Researcher: This site on a bacterial HicB family protein combines a strand edge with a helix bearing aromatic and charged side chains. How does a binder satisfy backbone groups, oily rings and charges all at once?

The target sequence is: MSNVLVYKGYYATVEFDGDSRMLCGSVVGMNDGVYFESQSAADIDHAFREAVDDYLAFCAEKGKEPEKSYKGSFNVRVNPEVHRAAAMAAAARKESLNQFVAEAIAAAL

The starting minibinder, of 92 residues, is: SLLVTIDVIQPLPEEVAEEAVRFGHSAIRRILGVPPSRIMVPQRPGEFLADYRFRVPRDTPDLRERVQRVREEIAERFGLEDIDKAIQVEIR

The predicted pose of the binder on its target:
């Protein structure tokens, strides 16, 4: 089951909004916000593709470099016990904490 | 079709981001009958710029007046006093 749309390297999720009775979508995995909506599932993919193309056009018009979804960097907050244990495990393996975390995430997928 | 861009170039506080999406989309649907897309770009911590884009048929009646109504509703909702400086419109 997939609840994610993909186009030109951008990813979006869609939810039904009961108040407006619209399918409402947003691009995920980046700081810039790109939102779109449609009344029907038949049209939501077109609305998404159009929103991404509009975003790219917006960036070009403003001289802004477009962000990419999921650029491989993100922040997490963990409790201090987990932080310390992860740092010690990484040191024991002669790795950076980032390397250790990246390997752990890959193994869990 | 014509592409309409309503570009809020006065920064808005991030606290109103969800409201800007819901209200702007609702106003465009109600007044123009079309679903918009919207682009929000972080300006600096706690602020953003909003850009609404949507397409209407070339023969849409009273297009410029209806777009102006949307512009005015957005300005009133978010307390933007100088509409000409705060909100730009382009129709292509």
């Amino acid at each position: 089951m997939s609840n994610v749309l993909v186009y030109k390297g951008y990813y979006a999720t869609v939810e039904f909004d009961g108040d407006s009775r619209m399918l409402c979508g947003s691009v995920v995995g980046m700081n810039d916000g790109v939102y779109f909506e449609s009344q029907s599932a038949a049209d939501i993919d077109h609305a998404f593709r159009e929103a991404v193309d509009d975003y790219l056009a917006f960036c070009a018009e403003k001289g802004k470099e477009p962000e990419k979804s999921y650029k491989g960097s993100f922040n997490v907050r963990v409790n201090p016990e987990v932080h310390r244990a992860a740092a010690m495990a990484a040191a024991a393996r002669k790795e950076s904490l980032n390397q250790f975390v990246a390997e752990a995430i890959a193994a869990a997928l | 079709s014509l592409l309409v861009t309503i570009d809020v170039i006065q920064p808005l506080p991030e606290e109103v981001a969800e409201e800007a999406v819901r209200f702007g989309h609702s106003a465009i649907r109600r007044i123009l009958g079309v679903p918009p897309s919207r682009i929000m770009v972080p300006q600096r911590p706690g602020e953003f710029l909003a850009d609404y884009r949507f397409r209407v048929p070339r023969d849409t009646p009273d297009l410029r007046e209806r777009v102006q109504r949307v512009r005015e509703e957005i300005a009133e909702r978010f307390g933007l006093e100088d509409i000409d400086k705060a909100i730009q419109v382009e129709i292509r």

Modeller: It begins with its second strand paired to target G33 and Y35, while its first helix and other strands supply surrounding contacts. All structures and binding effects here are computed, and would need experiments to confirm them.

Researcher: Would the binder replacements S37I and V41N together be likely to compromise its hold?

Modeller: Yes, severely, by prediction. On the binder's second strand, S37 rests against target A51, and V41 against target F58 and K64. The variant has no reliable bound arrangement, so neither replacement can be singled out. The start remains our working design.

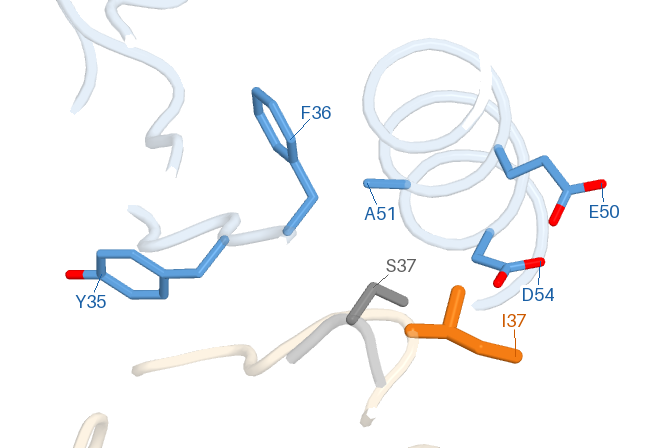
S37I is shown near target E50, A51 and D54, with the old side chain gray, the new one orange and target residues blue. Throughout, dashed lines are the polar contacts of just the one model drawn; only those that persist from model to model count as bonds in the text.

Researcher: Does V41K alone reduce the hold?

Modeller: Yes, the predicted hold is greatly reduced. Lysine touches target K62 and K64 but leaves F58, and the binder shifts, losing salt bridges to target D17 and E50. A long, charged side chain probably cannot reproduce valine's compact fit against the ring. V41 stays.

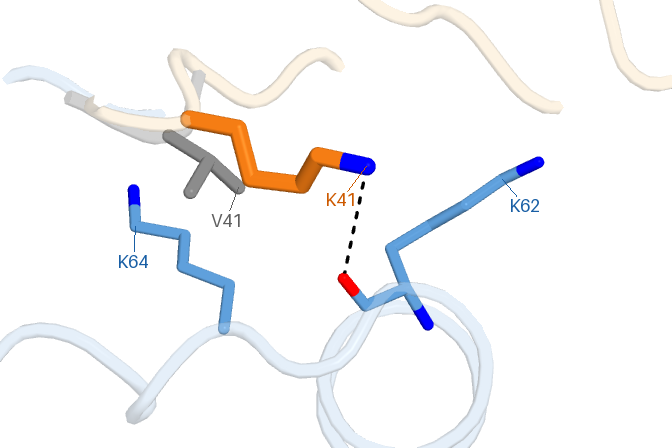
V41K is shown with target K62 and K64, the old binder laid onto the new pose.

Researcher: How should R22E with D51L rank against the working design?

Modeller: Below it in predicted binding, so both are dropped. Position 22, in the binder's first helix, loses its salt bridge to target D17. On the third strand, leucine touches target F58 as aspartate does, but binder R53 loses contact with that ring. The cost cannot be divided between the replacements.

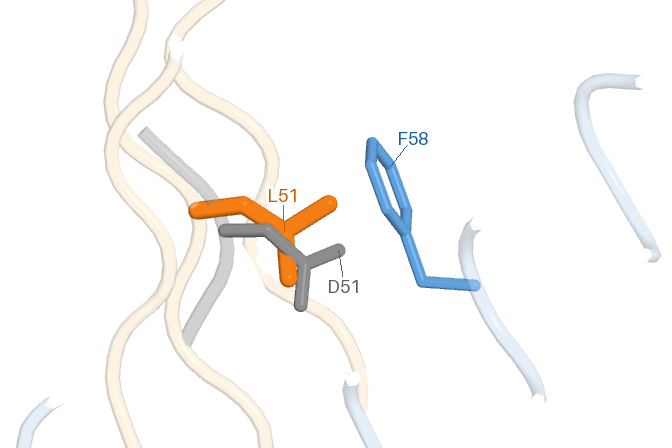
D51L is shown with target F58.

Researcher: Would P42A be likely to weaken binding?

Modeller: Yes, predicted binding is far weaker, and P42 stays. This proline on the binder's second strand lies against target N31, whereas the alanine variant cannot be placed with confidence. Proline restricts the backbone, so its ring may provide both a contact surface and the local shape needed for pairing.

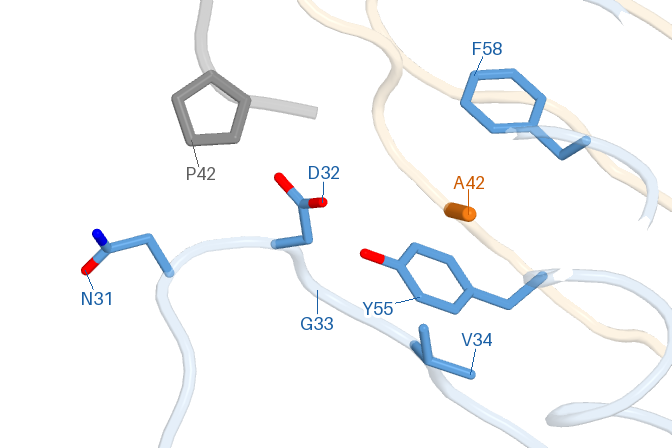
P42A is laid onto the earlier design's pose, near target N31, D32 and G33.

Researcher: Does D7E with P42M loosen the hold?

Modeller: Yes, the modelled hold is much looser, and neither is kept. In the working design, D7 on the first strand forms a salt bridge with target K62, and P42 meets target N31. The variant gives no dependable pose. Losing proline is a plausible cause, though this pair alone cannot establish that.

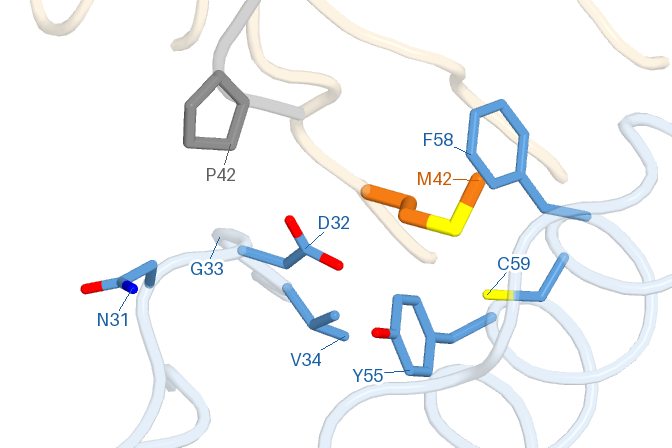
P42M is laid onto the earlier design's pose, near target N31, D32, Y55 and F58.

Researcher: Where does H25Q with S37T rank?

Modeller: Above the working design in predicted binding, so both are carried forward. Threonine keeps the contact with target A51 and also touches and hydrogen-bonds to target D54. Its extra methyl group may help orient the hydroxyl. In the first helix, glutamine stays against target E37 without histidine's hydrogen bond, and binder P36 loses its E37 contact. Threonine offers a tempting explanation, but the gain belongs to the pair.

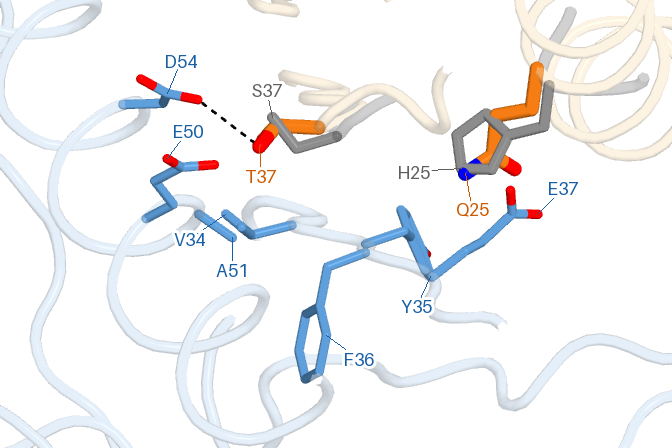
S37T and H25Q are shown with target Y35, E37, A51 and D54.

Researcher: Would R29E compromise this new working design?

Modeller: Unlikely; the predicted hold stays about the same. R29, in the binder's first helix, touches target M22 and forms a salt bridge with target E37. Glutamate instead puts like charges together, and binder R22 loses its bridge to target D17. Water may screen these charges enough to soften the change. R29 is retained.

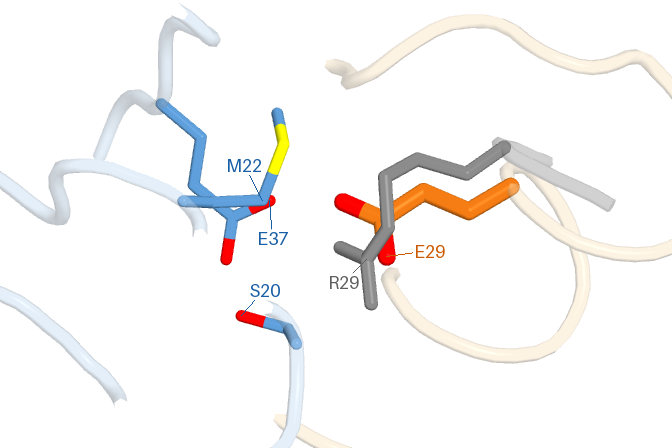
R29E is shown with target S20, M22 and E37.

Researcher: Does V41H reduce the hold?

Modeller: Yes, the computed hold falls sharply, so valine remains. It nestles among target D32, F58 and K64, whereas histidine only grazes D32 and K64. As with lysine, the F58 contact disappears, suggesting that this spot needs a compact, nonpolar side chain.

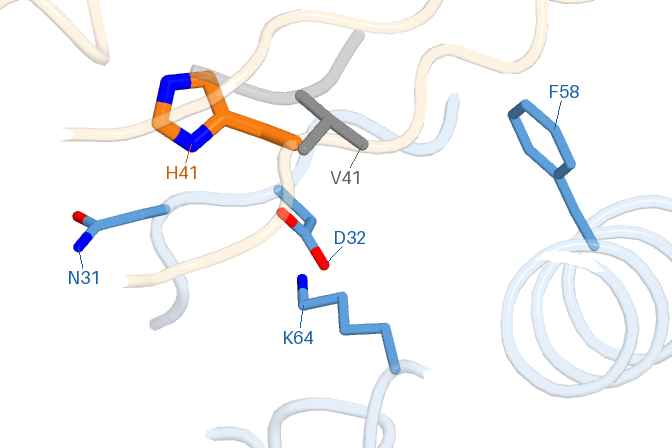
V41H is shown with target N31, D32, F58 and K64.

Researcher: How does D7E rank by itself?

Modeller: About level in predicted binding, and it is not adopted. Either acid reaches target K62, so the added length seems unimportant. That points toward P42M as the trouble in the earlier pair, although the working design has since changed.

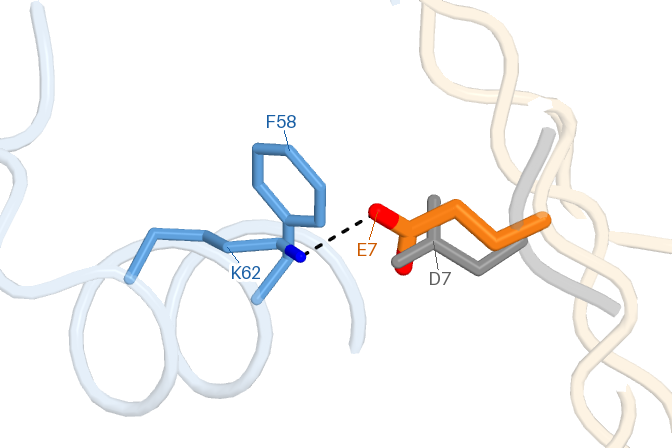
D7E is shown with target F58 and K62.

Researcher: Would R38G be likely to compromise the hold?

Modeller: Unlikely; the hold is predicted to tighten, and G38 joins the working design. Arginine, on the second strand, leans on target Y35 and makes a backbone hydrogen bond with it. Glycine keeps only the backbone bond, and binder R22 loses its bridge to target D17. These losses do not explain the gain, though removing a bulky side chain might let the strands settle together more easily.

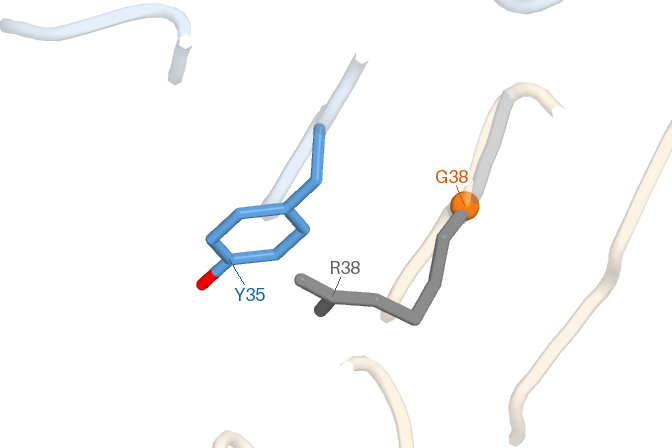
R38G is shown with target Y35.

Researcher: Does R29M with R92M weaken binding?

Modeller: No, predicted binding is essentially unaffected. Binder position 29 trades target M22 and the E37 salt bridge for contact with target Q39. Position 92, on the fourth strand, gives up its bridge to target E61 and finds no lasting partner. Both bridges appear dispensable, but with no gain the arginines stay.

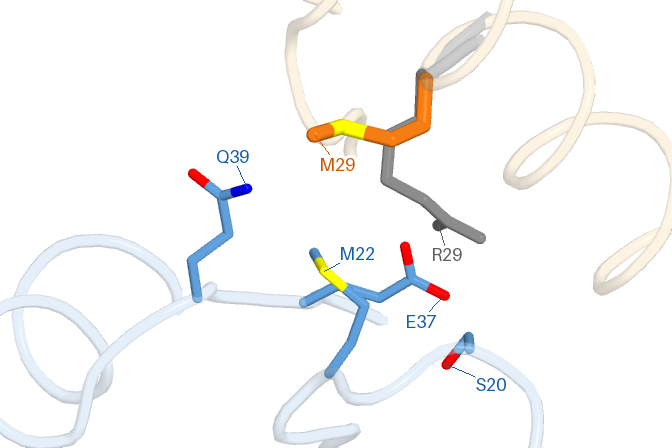
R29M is shown with target M22, E37 and Q39.

Researcher: Where should D51R be ranked?

Modeller: Far below the working design in predicted binding, so D51 stays. Arginine still touches target F58 and adds a salt bridge to target E61. However, despite some new contacts elsewhere, binder D7, Q25 and P42 lose their respective contacts with target K62, E37 and D32. The long, positive side chain may gain its partner by disturbing the wider fit.

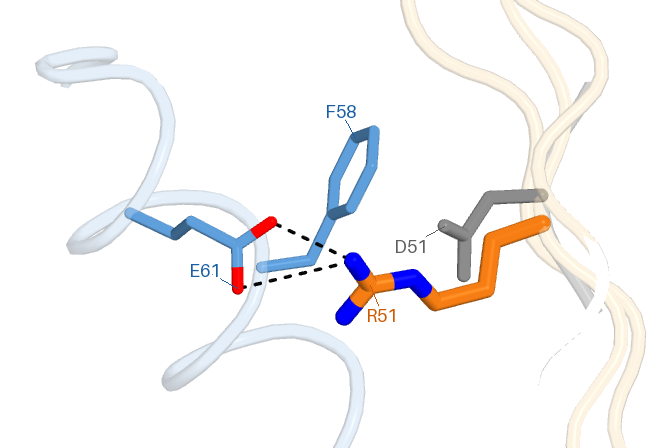
D51R is shown with target F58 and E61.

Researcher: Would P35R be likely to loosen the hold?

Modeller: Unlikely; the modelled hold hardly changes. Proline in this binder loop touches target E37. Arginine keeps that contact, reaches target M22 and S38, and forms a salt bridge with target D43. The cost of ordering a flexible side chain may offset those additions. P35 is kept.

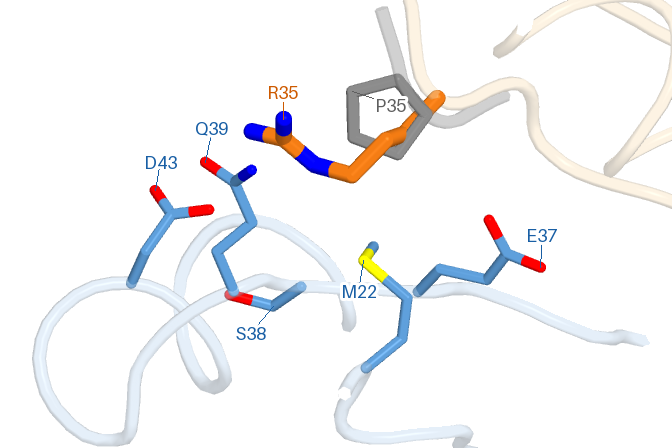
P35R is shown with target M22, E37, S38 and D43.

Researcher: Does R22K reduce the hold?

Modeller: No, the expected hold is much the same. In the working design, R22 only brushes target C24 and Y35, and lysine makes similarly faint contact with target D17. There seems to be little to lose in this exchange, and R22 remains.

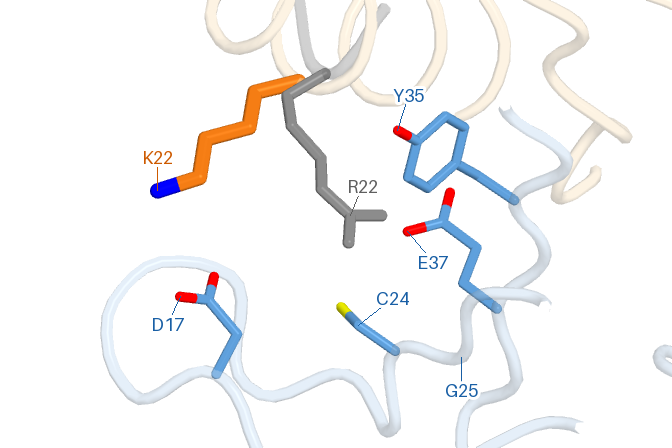
R22K is shown with target D17, C24 and Y35.

Researcher: How does M40K with D51T compare with the working design?

Modeller: Roughly level in predicted binding, so neither is adopted. On the second strand, lysine preserves the backbone hydrogen bond to target G33, while its packing moves from target Y35 to G33. Threonine maintains contact with target F58, and binder R53 leaves that ring and gains a salt bridge to target D54. At position 40, the backbone may matter more than the side chain.

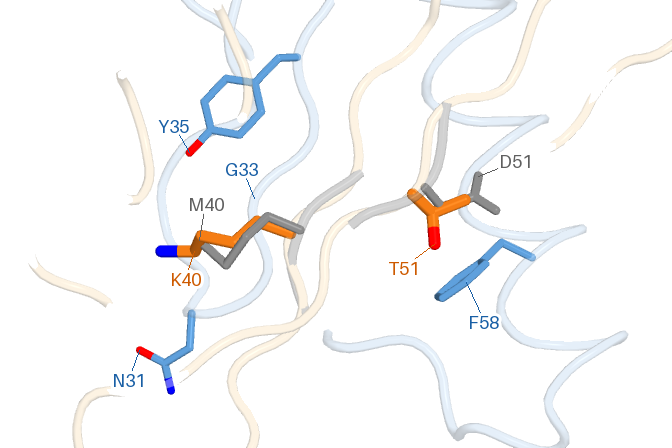
M40K and D51T are shown with target G33, Y35 and F58.

Researcher: Would D7E with P35N compromise binding?

Modeller: Probably not; computed binding stays about the same. Glutamate preserves the bridge to target K62. Asparagine keeps the loop against target E37 and adds a hydrogen bond to target Q39, while binder L49 gains contact with target F58. The added contacts bring no clear advantage, and the working design is unchanged.

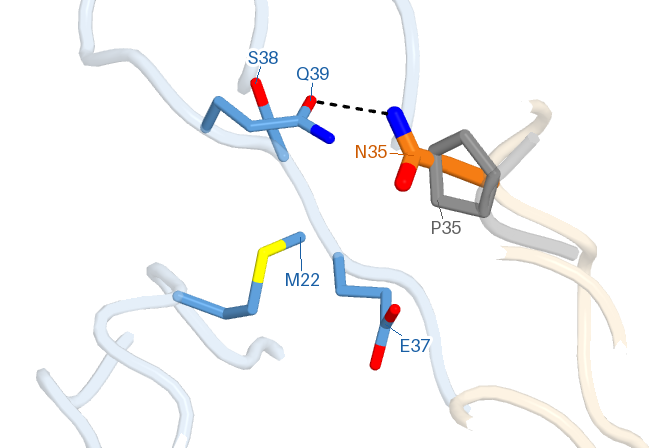
P35N is shown with target E37, S38 and Q39.

Researcher: Does R92K weaken the hold?

Modeller: No, the predicted hold is about equal. Lysine takes over arginine's salt bridge to target E61, while binder E90 comes near that same acid without an evident net penalty. This fits a tolerant position at the end of the chain. R92 stays.

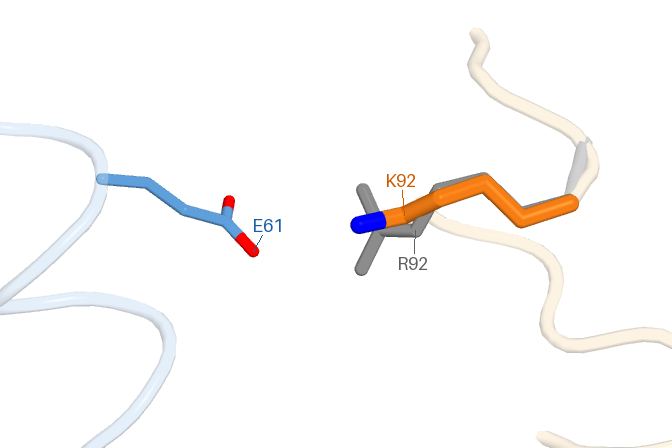
R92K is shown with target E61.

Researcher: How should R55M be ranked?

Modeller: About level with the working design in modelled binding, and it is not kept. R55, on the binder's third strand, forms salt bridges with target E50 and D54, whereas methionine has no persistent contact. Binder E18 now touches target Y35, and binder R22 hydrogen-bonds to target S26 and the G25 backbone. These may compensate, or the bridges may contribute little.

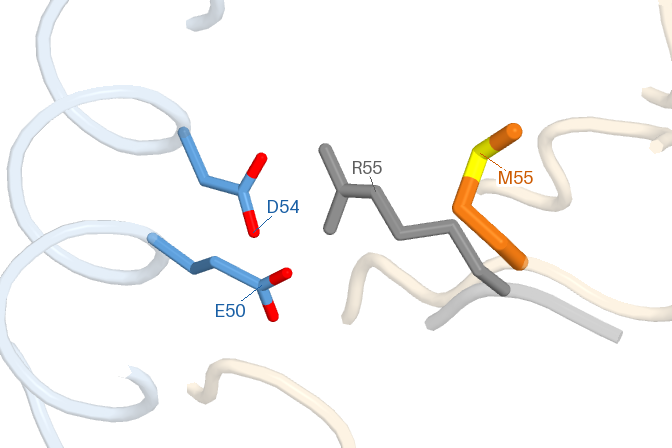
R55M is shown with target E50 and D54.

Researcher: Would P35I with I39N be likely to compromise the hold?

Modeller: Yes, the predicted loss is large, and both are discarded. Binder P35 ordinarily meets target E37, and I39 on the second strand lies against target Y55 and F58. The variant has no trustworthy placement. Since position 35 tolerates other replacements, putting a polar amide against those rings is the likelier cause, though I39N is not isolated.

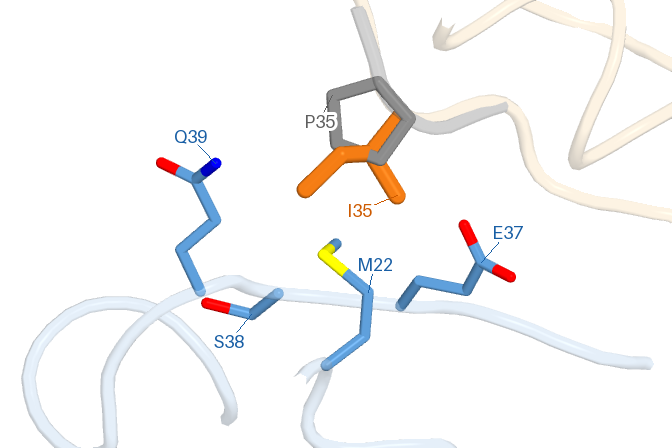
P35I is laid onto the earlier design's pose, near target M22, E37, S38 and Q39.

Researcher: Which design ranks best overall?

Modeller: The one carrying H25Q, S37T and R38G. Its predicted binding is far better than the start's, and its interface is modelled with confidence. In that complex, binder Q25 also hydrogen-bonds to the backbone of target Y35.

Its sequence is: SLLVTIDVIQPLPEEVAEEAVRFGQSAIRRILGVPPTGIMVPQRPGEFLADYRFRVPRDTPDLRERVQRVREEIAERFGLEDIDKAIQVEIR

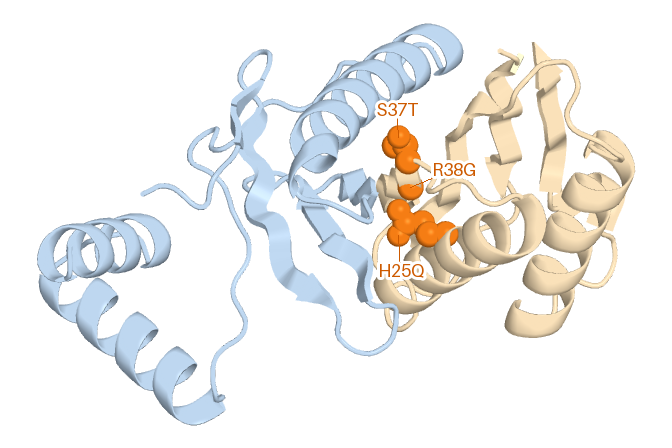
The whole final complex shows the target in pale blue and the binder in pale orange, with side chains that differ from the start as orange spheres.

Researcher: What does this target want from a binder?

Modeller: The predictions favor a strand whose backbone, at binder positions 38 and 40, pairs with target Y35 and G33, with glycine preferred to arginine at 38. Nonpolar side chains along that strand appear to carry the interface: I39 against target Y55 and F58, compact V41 against F58 and K64, and rigid P42 beside the target loop at N31 and D32. Binder T37 and Q25 are favored together, offering neutral hydrogen-bonding groups to target D54 and the Y35 backbone.

Binder positions 7, 22, 29, 35, 55 and 92 each tolerate at least some change, and adding or removing salt bridges there generally does little to predicted binding. The predictions argue against polar or charged side chains at 41 and probably 39, against replacing proline at 42, and against arginine at 51, where short aspartate or threonine fits beside target F58.